Nanobody substitutions against a PEGA domain protein from unclassified Syntrophorhabdus

Target sequence: MPLLKVIFPGKRRLLIDEVPHGYTNRKLELEAGIYVISIQGPPFDFVPVKQKITLKNPGNEDPPTKVREVVFEKKI

Starting nanobody, numbered sequentially along the chain: EVQLQASGGGFVQPGGSLRLSCAASGSIDSFYVIGWFRQAPGKEREFVSAIRIGDGPRSYYADSVKGRFTISRDNSKNTVYLQMNSLRAEDTATYYCAPEAYWARGGGLDYWGQGTQVTVSS

Modelled complex:
Amino acid sequence: MPLLKVIFPGKRRLLIDEVPHGYTNRKLELEAGIYVISIQGPPFDFVPVKQKITLKNPGNEDPPTKVREVVFEKKI
Amino acid sequence: EVQLQASGGGFVQPGGSLRLSCAASGSIDSFYVIGWFRQAPGKEREFVSAIRIGDGPRSYYADSVKGRFTISRDNSKNTVYLQMNSLRAEDTATYYCAPEAYWARGGGLDYWGQGTQVTVSS
């Protein structure tokens, strides 16, 4: 199964399709498919507000270990 | 705009079943995710289940209800259902349905509506 890692300064609860699941800066195993990713507030100190991504199965490629990184920036 | 109304609650014995309905006043395709939450007196509202409407179907369940509850939709009726099987006393609560905006952005509790009461008791 593909791996997702959401990058953000600090440990924050993630929203996966608006459902609280997982944390920033940690590898998260999800089924392949489309997801809307965000960070649970408050605070609402991140941009963009949401990101839609597609996770794909890594297949049989070597190395098989593609971690999809998704970056949120802290806003001032 | 489009409103969601929960219904279908009632009294049931342990081990029984109920089906809750979340009916929209218009097309549910205007929402990305519709979710069910529940709250018992003196407890915090907790996530129960959600169904993704956009980008293809996907269902989510709290660990406490996996294998017992099933969320689904009926496209012809603009309605989401929560089929609750093998009900237990700890499932007793007021059940609410809401679109993603109500929980993802820290929305006010008053916007959740009245909900529907489920009571599991012998």
């Amino acid at each position: 199964m593909p791996l997702l890692k959401v990058i953000f300064p600090g440990k924050r609860r993630l929203l996966i399709d608006e459902v609280p699941h997982g944390y920033t800066n940690r590898k998260l195993e999800l089924e392949a498919g489309i997801y809307v990713i965000s960070i649970q507030g408050p605070p609402f100190d991140f941009v963009p507000v949401k990101q839609k991504i597609t996770l794909k199965n890594p297949g049989n490629e070597d190395p098989p270990t593609k971690v999809r990184e998704v970056v949120f920036e802290k806003k001032i | 705009e489009v409103q969601l109304q929960a219904s279908g609650g009632g009294f049931v014995q342990p081990g029984g079943s109920l089906r809750l309905s979340c009916a929209a006043s218009g097309s549910i395709d205007s929402f990305y995710v519709i979710g069910w939450f529940r709250q018992a007196p003196g407890k915090e509202r907790e996530f129960v289940s959600a169904i993704r409407i956009g980008d293809g179907p996907r269902s989510y369940y709290a660990d406490s209800v996996k294998g017992r509850f099933t969320i689904s939709r009926d496209n012809s009726k603009n309605t989401v259902y929560l089929q609750m099987n093998s009900l237990r006393a700890e499932d007793t609560a007021t059940y609410y349905c809401a679109p993603e905006a109500y929980w993802a952005r820290g929305g006010g509790l008053d916007y959740w509506g009245q909900g529907t009461q489920v009571t599991v008791s012998s």

All structures here are computer models, and all effects on binding are predicted from them rather than measured.

Step 1. Isoleucine in place of binder Tyr32, with tryptophan in place of Arg105, ranks far lower than the starting design. Tyr32 in CDR1 rests on target Val36, while Arg105 in CDR3 only grazes target Phe44 and Val49. The variant has no reliable binding pose, so neither substitution can be singled out. The starting design remains the running best.

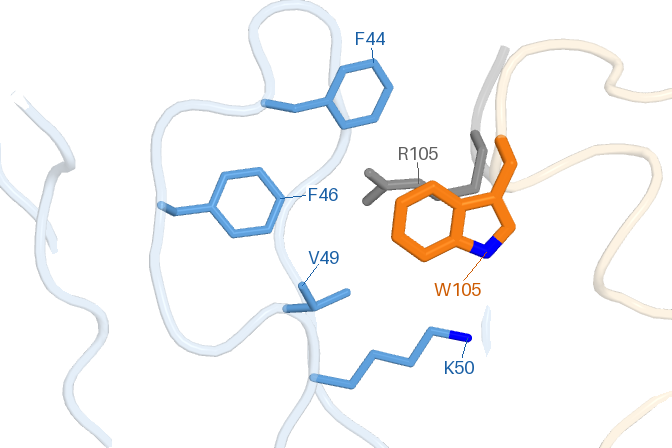
Tryptophan in place of Arg105 near target Phe44 and Val49, with the old side chain gray, the new one orange and target residues blue. Each close-up shows one of several predicted models, with close polar atoms joined by dashes; only those that persist from model to model count as bonds in the text.

Step 2. Tyrosine in place of binder Arg52 and asparagine in place of Arg58 are strongly disfavored by the calculation. Both CDR2 arginines form salt bridges with target Asp17. Arg52 also hydrogen bonds to the backbone of target Ile34, and Arg58 packs against and hydrogen bonds to target Tyr35. Neutral replacements cannot balance the aspartate's charge, which may explain why the variant has no dependable pose.

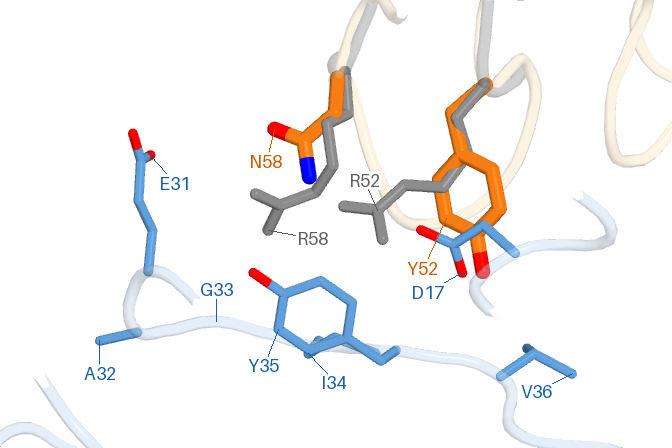
Tyrosine at 52 and asparagine at 58, overlaid on the earlier pose beside target Asp17, Ile34 and Tyr35.

Step 3. Asparagine in place of binder Val33, histidine in place of Arg52 and glutamate in place of Asp55 give a large predicted loss. Val33 lies against target Asp17 and Glu18, and Asp55 touches target Ile34 and pairs with target Lys52. Glutamate keeps that negative charge, but histidine is shorter than arginine and mostly neutral. The weakened pairing with Asp17 is a plausible cause, although the modelled complex is too uncertain to confirm it.

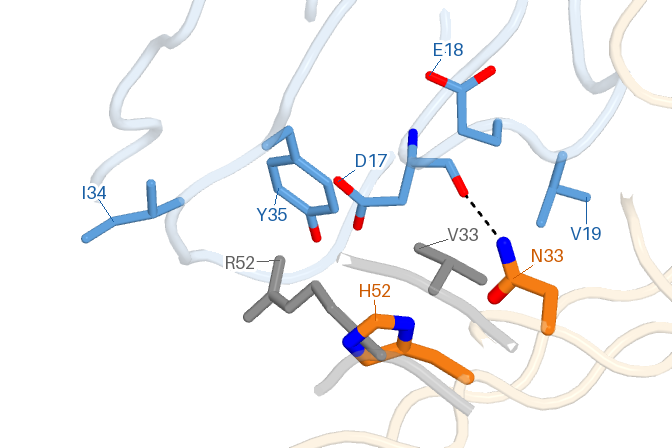
Histidine at 52 and asparagine at 33, with target Asp17, Glu18 and Ile34.

Step 4. Alanine in place of both binder Arg52 and Arg58 is predicted to be severely damaging. A methyl group can supply neither the salt bridges to target Asp17 nor the hydrogen bonds to target Ile34 and Tyr35, and no convincing pose emerges. Because alanine adds no bulk, the result points to missing interactions rather than crowding.

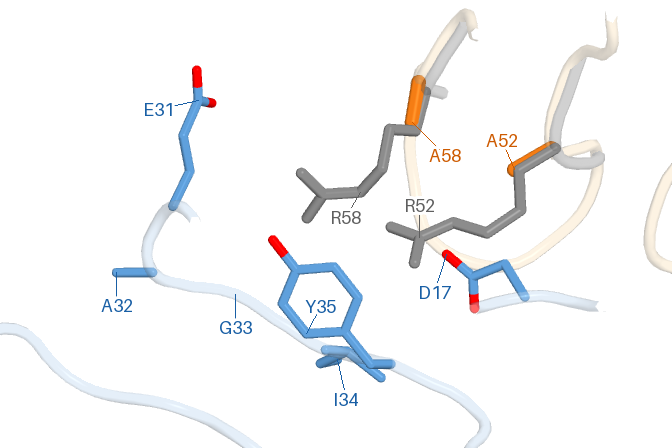
Alanines at 52 and 58, superimposed on the earlier pose near target Asp17, Ile34 and Tyr35.

Step 5. With isoleucine in place of binder Asp55 and threonine in place of Glu100, the design ranks lower, though less drastically than the preceding variants. Isoleucine gives up the salt bridge to target Lys52, and threonine shortens a CDR3 side chain that lies against target Glu18. The model cannot place this variant with confidence, leaving each substitution's share unclear.

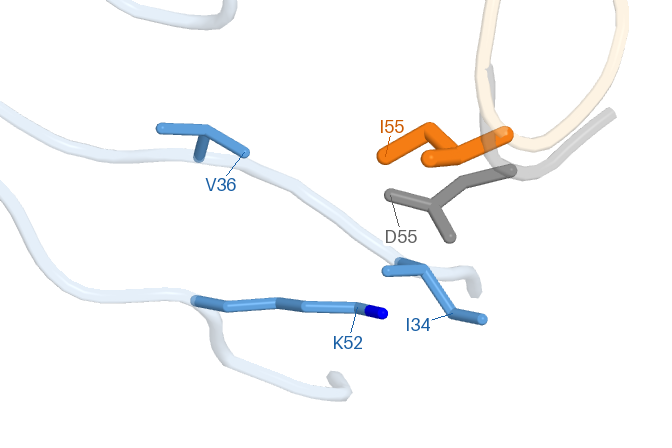
Isoleucine in place of Asp55, with target Ile34, Val36 and Lys52.

Step 6. Glycine in place of binder Arg52, together with lysine in place of Arg58, is expected to reduce affinity sharply. Glycine removes the side chain that links target Asp17 to the Ile34 backbone. Lysine keeps a positive charge at 58, but that does not suffice for a well-defined complex. The starting design is still the running best.

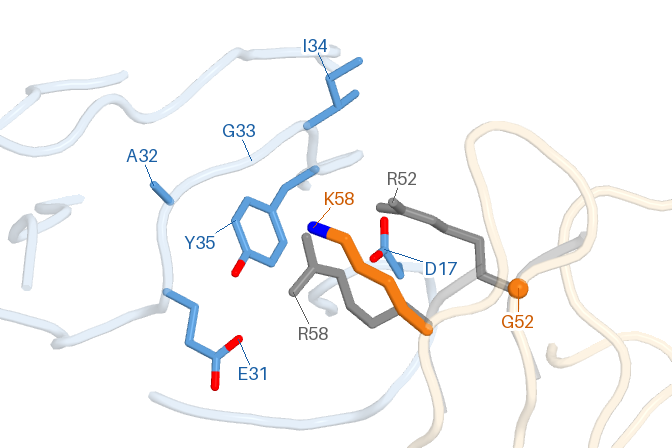
Glycine at 52 and lysine at 58, set on the earlier pose with target Asp17, Ile34 and Tyr35.

Step 7. Threonine in place of binder Val33, proline in place of Glu100 and lysine in place of Ala101 give a predicted gain, and all three enter the running best. Threonine is about the size of valine but adds a hydroxyl, and the residue now hydrogen bonds to the backbone of target Asp17 and, through its own backbone, to target Glu18. Proline keeps the packing on Glu18 while removing a like charge beside it. Position 101 makes no lasting contact before or after. Binder Tyr32 gains contact with Glu18, while Trp103 loses its packing and hydrogen bond there and settles against target Pro20. Better polar matching probably helps, but no substitution is tested alone.

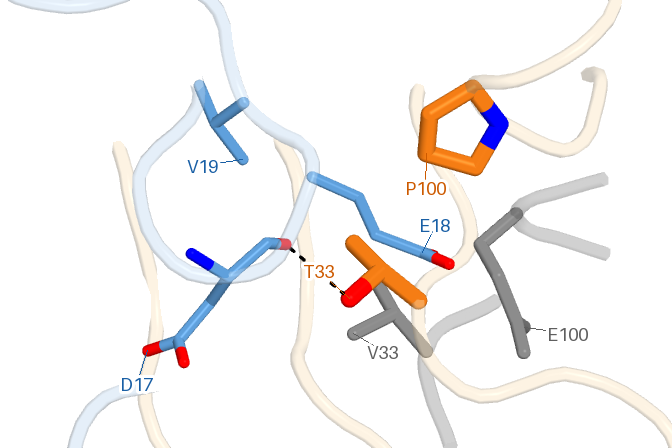
Threonine at 33 and proline at 100, with target Asp17, Glu18 and Val19.

Step 8. Glutamine in place of binder Arg52 and lysine in place of Arg58 rank far below the new running best. In that design, both arginines pair with target Asp17 and hydrogen bond to the Ile34 backbone. Glutamine and lysine offer donors and one charge between them, yet the pose is unreliable. Arginine's flat guanidinium group, able to donate several hydrogen bonds at once, may be what they lack.

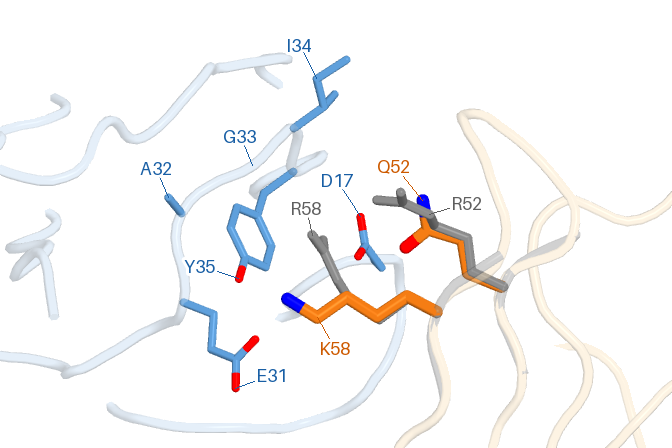
Glutamine at 52 and lysine at 58, overlaid on the earlier pose near target Asp17, Ile34 and Tyr35.

Step 9. The calculation strongly disfavors isoleucine in place of binder Tyr32, glutamate in place of Arg52 and asparagine in place of Asp55. Tyr32 covers target Asp17, Glu18 and Val36 in the running best, and the variant yields no trustworthy contacts to compare. Glutamate would put a negative charge beside Asp17, a likely source of repulsion, while asparagine cannot maintain the salt bridge to target Lys52.

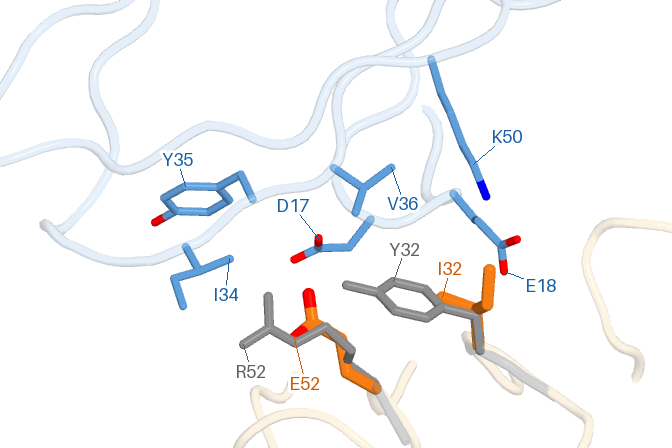
Isoleucine at 32 and glutamate at 52, superimposed on the earlier pose with target Asp17, Glu18 and Val36.

Step 10. A large predicted loss follows from tyrosine in place of binder Arg52 and isoleucine in place of Trp103. Trp103 in CDR3 lies on target Val19 and Pro20, a nonpolar patch that the smaller isoleucine would probably cover less fully. The charge facing target Asp17 at position 52 disappears at the same time and the pose is uncertain, so the value of the tryptophan itself remains open.

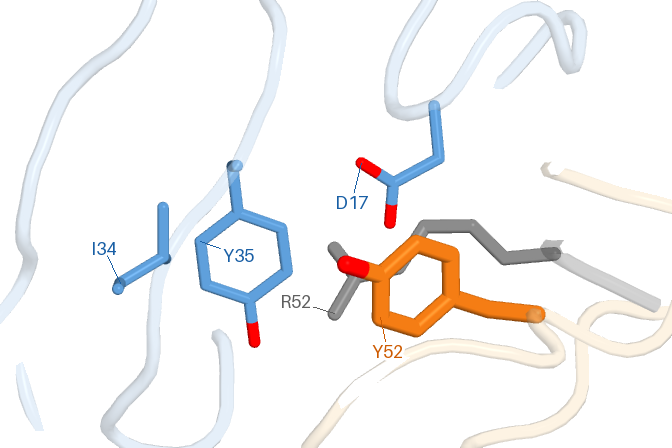
Tyrosine in place of Arg52, with target Asp17, Ile34 and Tyr35.

Step 11. Serine in place of binder Asp55 and proline in place of Arg58 are expected to reduce affinity greatly. The pair removes the salt bridges to target Lys52 and Asp17, and proline could also distort the CDR2 backbone. No credible pose is found even with binder Arg52 present, suggesting that this arginine alone is insufficient. The step 7 design remains the running best.

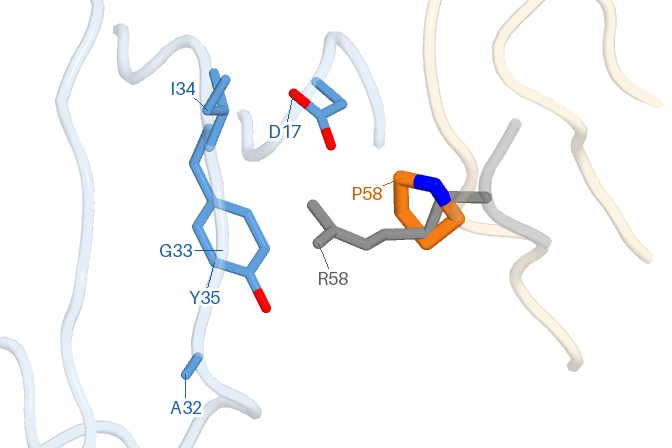
Proline at 58, set on the earlier pose beside target Asp17, Ile34 and Tyr35.

Step 12. Leucine in place of binder Tyr32 and asparagine in place of Arg105 are predicted to be advantageous, and both are carried forward. Leucine keeps the packing on target Glu18 and Val36, so an aromatic ring appears unnecessary there. Whereas Arg105 has no persistent partner, the compact asparagine hydrogen bonds to the backbone of target Gly41 and rests on Phe44. Binder Pro100 also reaches target Val19, and Lys101 gains packing and a backbone hydrogen bond with Glu18. These contacts suggest a better seated CDR3.

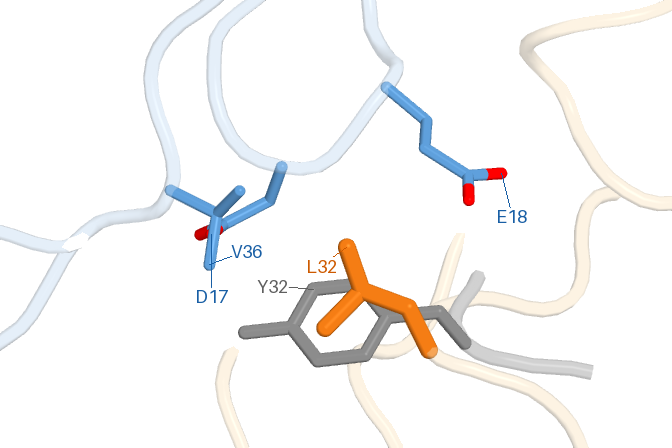
Leucine in place of Tyr32, with target Asp17, Glu18 and Val36.

Step 13. Histidine in place of binder Ala104, with glycine in place of Asn105, ranks much lower. Ala104 nestles among target Leu15, Pro20 and Gln40 and makes a backbone hydrogen bond to Gln40, whereas histidine touches only Leu15. Glycine loses the contacts with target Gly41 and Phe44, and the contacts that binder Pro100 and Lys101 gained in step 12 also vanish. Extra bulk at 104 and the missing side chain at 105 may together unseat the loop.

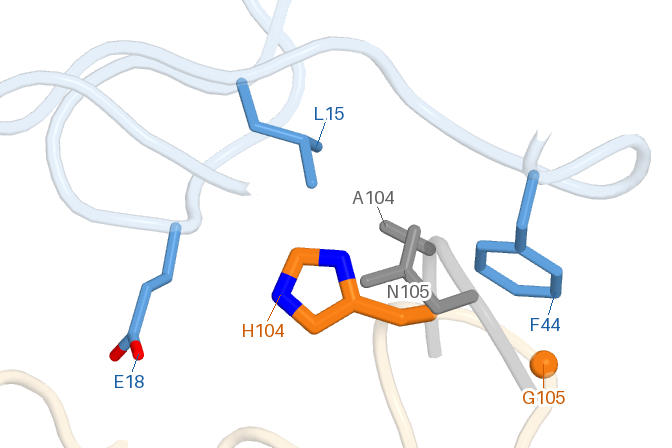
Histidine at 104 and glycine at 105, with the old binder overlaid on the new pose near target Leu15, Glu18 and Phe44.

Step 14. Tyrosine in place of binder Arg52 and arginine in place of Lys101 are predicted to be highly damaging. Tyrosine still touches target Asp17 but forms neither the salt bridge nor the hydrogen bond to the Ile34 backbone. Arg101 trades a backbone hydrogen bond for a salt bridge with target Glu18. Binder Asp55 loses its pairing with target Lys52, and Ala104 its packing on target Gln40. A new charge pair at Glu18 apparently cannot offset these losses.

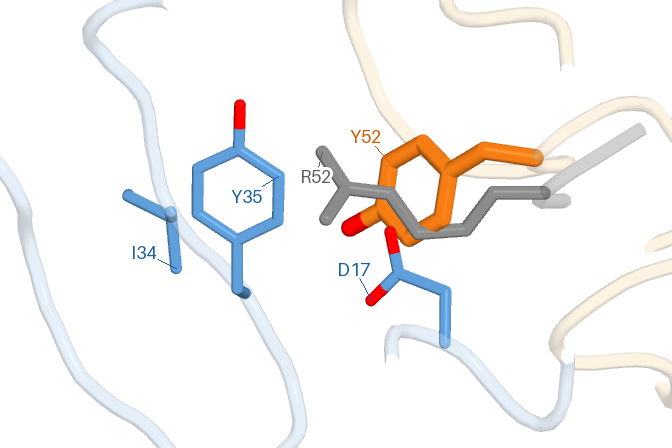
Tyrosine in place of Arg52, alongside target Asp17, Ile34 and Tyr35.

Step 15. Phenylalanine in place of binder Arg52 and methionine in place of Arg58 bring a steep predicted loss. These side chains offer bulk but no charge for target Asp17 and no donors for the Ile34 backbone. The variant has no dependable pose, which suggests that nonpolar packing cannot replace the polar network here.

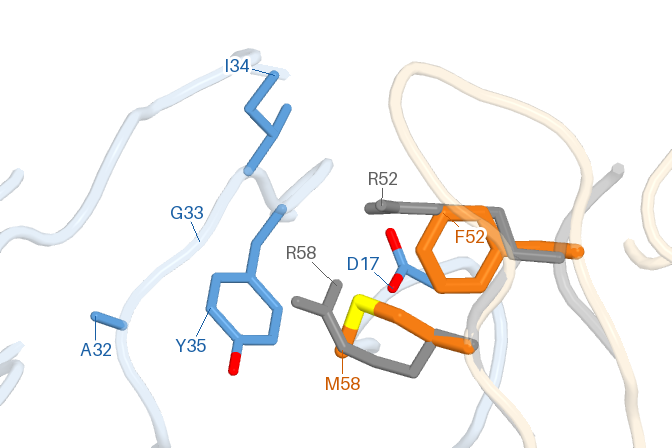
Phenylalanine at 52 and methionine at 58, overlaid on the earlier pose with target Asp17, Ile34 and Tyr35.

Step 16. With arginine in place of binder Thr33 and asparagine in place of Lys101, the design ranks far lower. Thr33 hydrogen bonds to the backbone of target Asp17, and both original residues lie against Glu18. Although arginine complements these acids in charge, it may be too large for a position so near the target backbone. Asparagine also removes a positive charge beside Glu18. Without a reliable pose, the two effects cannot be separated.

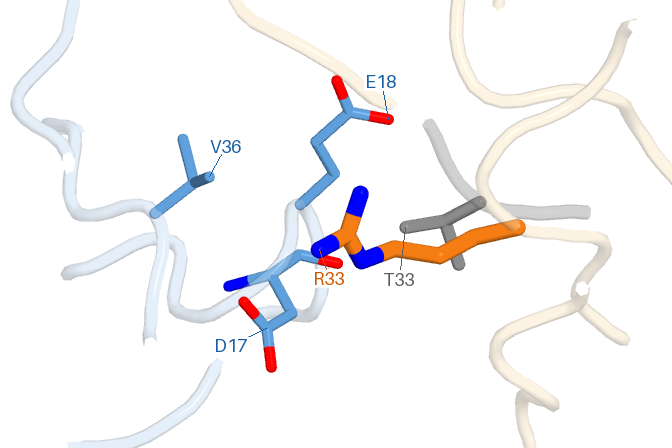
Arginine in place of Thr33, with target Asp17, Glu18 and Val36.

Step 17. Methionine in place of binder Arg58 and threonine in place of Ala104 are heavily disfavored by the calculation. Methionine retains packing on target Tyr35 but loses the polar links to Asp17 and Ile34. Threonine keeps the contacts with target Leu15 and Pro20 and the backbone hydrogen bond to Gln40, though not the packing on Gln40. Binder Lys101 no longer packs on target Glu18, and Asn105 loses its bond to target Gly41, so both CDR2 and CDR3 seem to loosen.

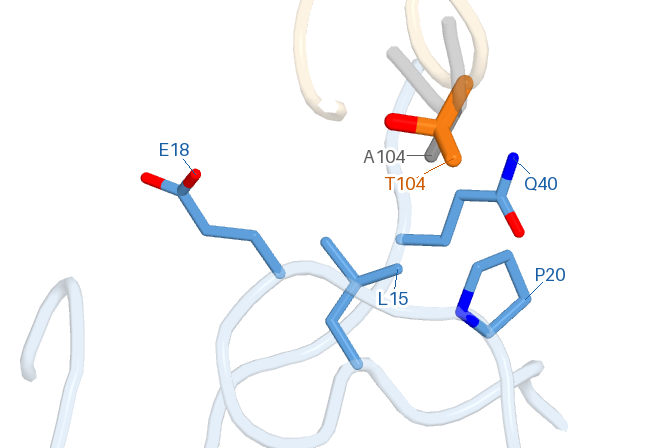
Threonine in place of Ala104, with target Leu15, Pro20 and Gln40.

Step 18. Alanine in place of binder Pro100 and serine in place of Asn105 are expected to reduce affinity. Alanine still touches target Glu18 but not Val19, and serine, perhaps too short, holds neither target Gly41 nor Phe44. Binder Lys101 loses its contacts with Glu18, while Thr33 exchanges packing on Glu18 for a backbone hydrogen bond. The step 12 design remains the running best.

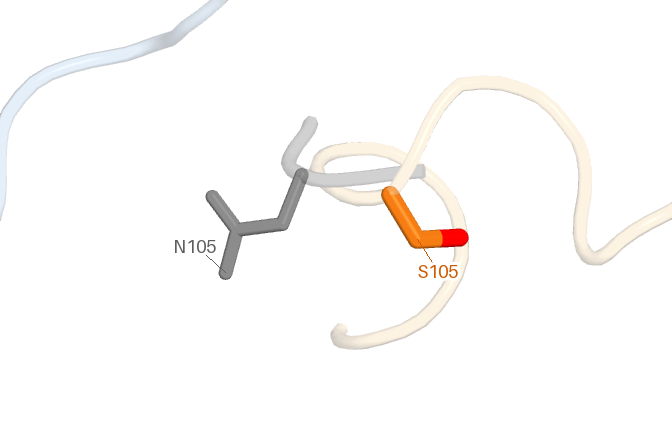
Serine in place of Asn105, with the old binder overlaid on the new pose and no target residue near enough to draw.

Step 19. Glutamine in place of binder Gly54 and phenylalanine in place of Asp55 rank higher, and both join the running best. Position 54 has no lasting contact in either form. Phenylalanine gives up the salt bridge and instead spreads across target Ile34, Val36 and Lys52. Binder Arg58 gains a hydrogen bond to target Tyr35 while losing its links to Asp17 and the Ile34 backbone. Covering nonpolar surface probably accounts for the predicted gain, though an indirect effect of glutamine is possible. Isoleucine at 55 in step 5 lacked the broad ring and came with different accompanying residues.

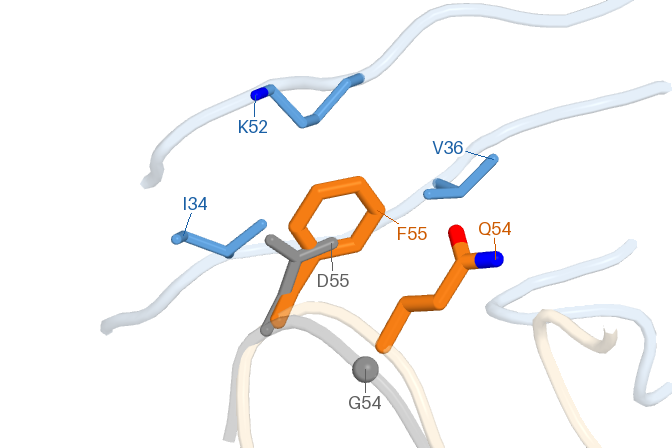
Phenylalanine at 55 and glutamine at 54, with target Ile34, Val36 and Lys52.

The step 19 design is the overall best. It combines the substitutions of steps 7, 12 and 19, ranks far higher than the starting design and has a confidently modelled interface.

Final nanobody sequence: EVQLQASGGGFVQPGGSLRLSCAASGSIDSFLTIGWFRQAPGKEREFVSAIRIQFGPRSYYADSVKGRFTISRDNSKNTVYLQMNSLRAEDTATYYCAPPKYWANGGGLDYWGQGTQVTVSS

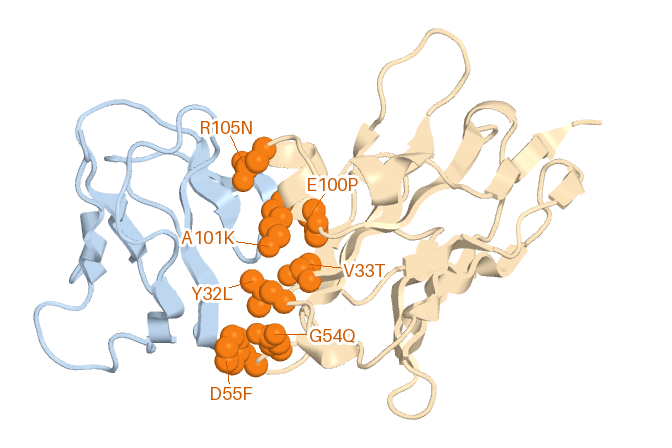
The whole final complex, with the target pale blue, the binder pale orange and side chains that differ from the start as orange spheres.

The predictions favor a binder organized around target Asp17. Binder Arg52 supplies a salt bridge to it and a hydrogen bond to the neighboring Ile34 backbone, supported by hydrogen bonds to Asp17 from Thr33 and framework Tyr60. Arginine is also favored at 58, where it engages target Tyr35, although its salt bridge appears dispensable. Every variant lacking either arginine ranks far lower, but each also carries another substitution.

Around this polar center, the predictions favor nonpolar cover: binder Leu32 and Phe55 on the target strand bearing Ile34 and Val36, Phe47 and Pro100 on target Val19, and Trp103 on target Pro20. Binder Lys101 lies against target Glu18. Further along CDR3, a small alanine at 104 fits among target Leu15, Pro20 and Gln40, and asparagine at 105 reaches target Gly41 and Phe44. The calculations argue against combinations that remove the CDR2 arginines, bring an acid next to Asp17, put large side chains at 33 or 104, or shorten Asn105.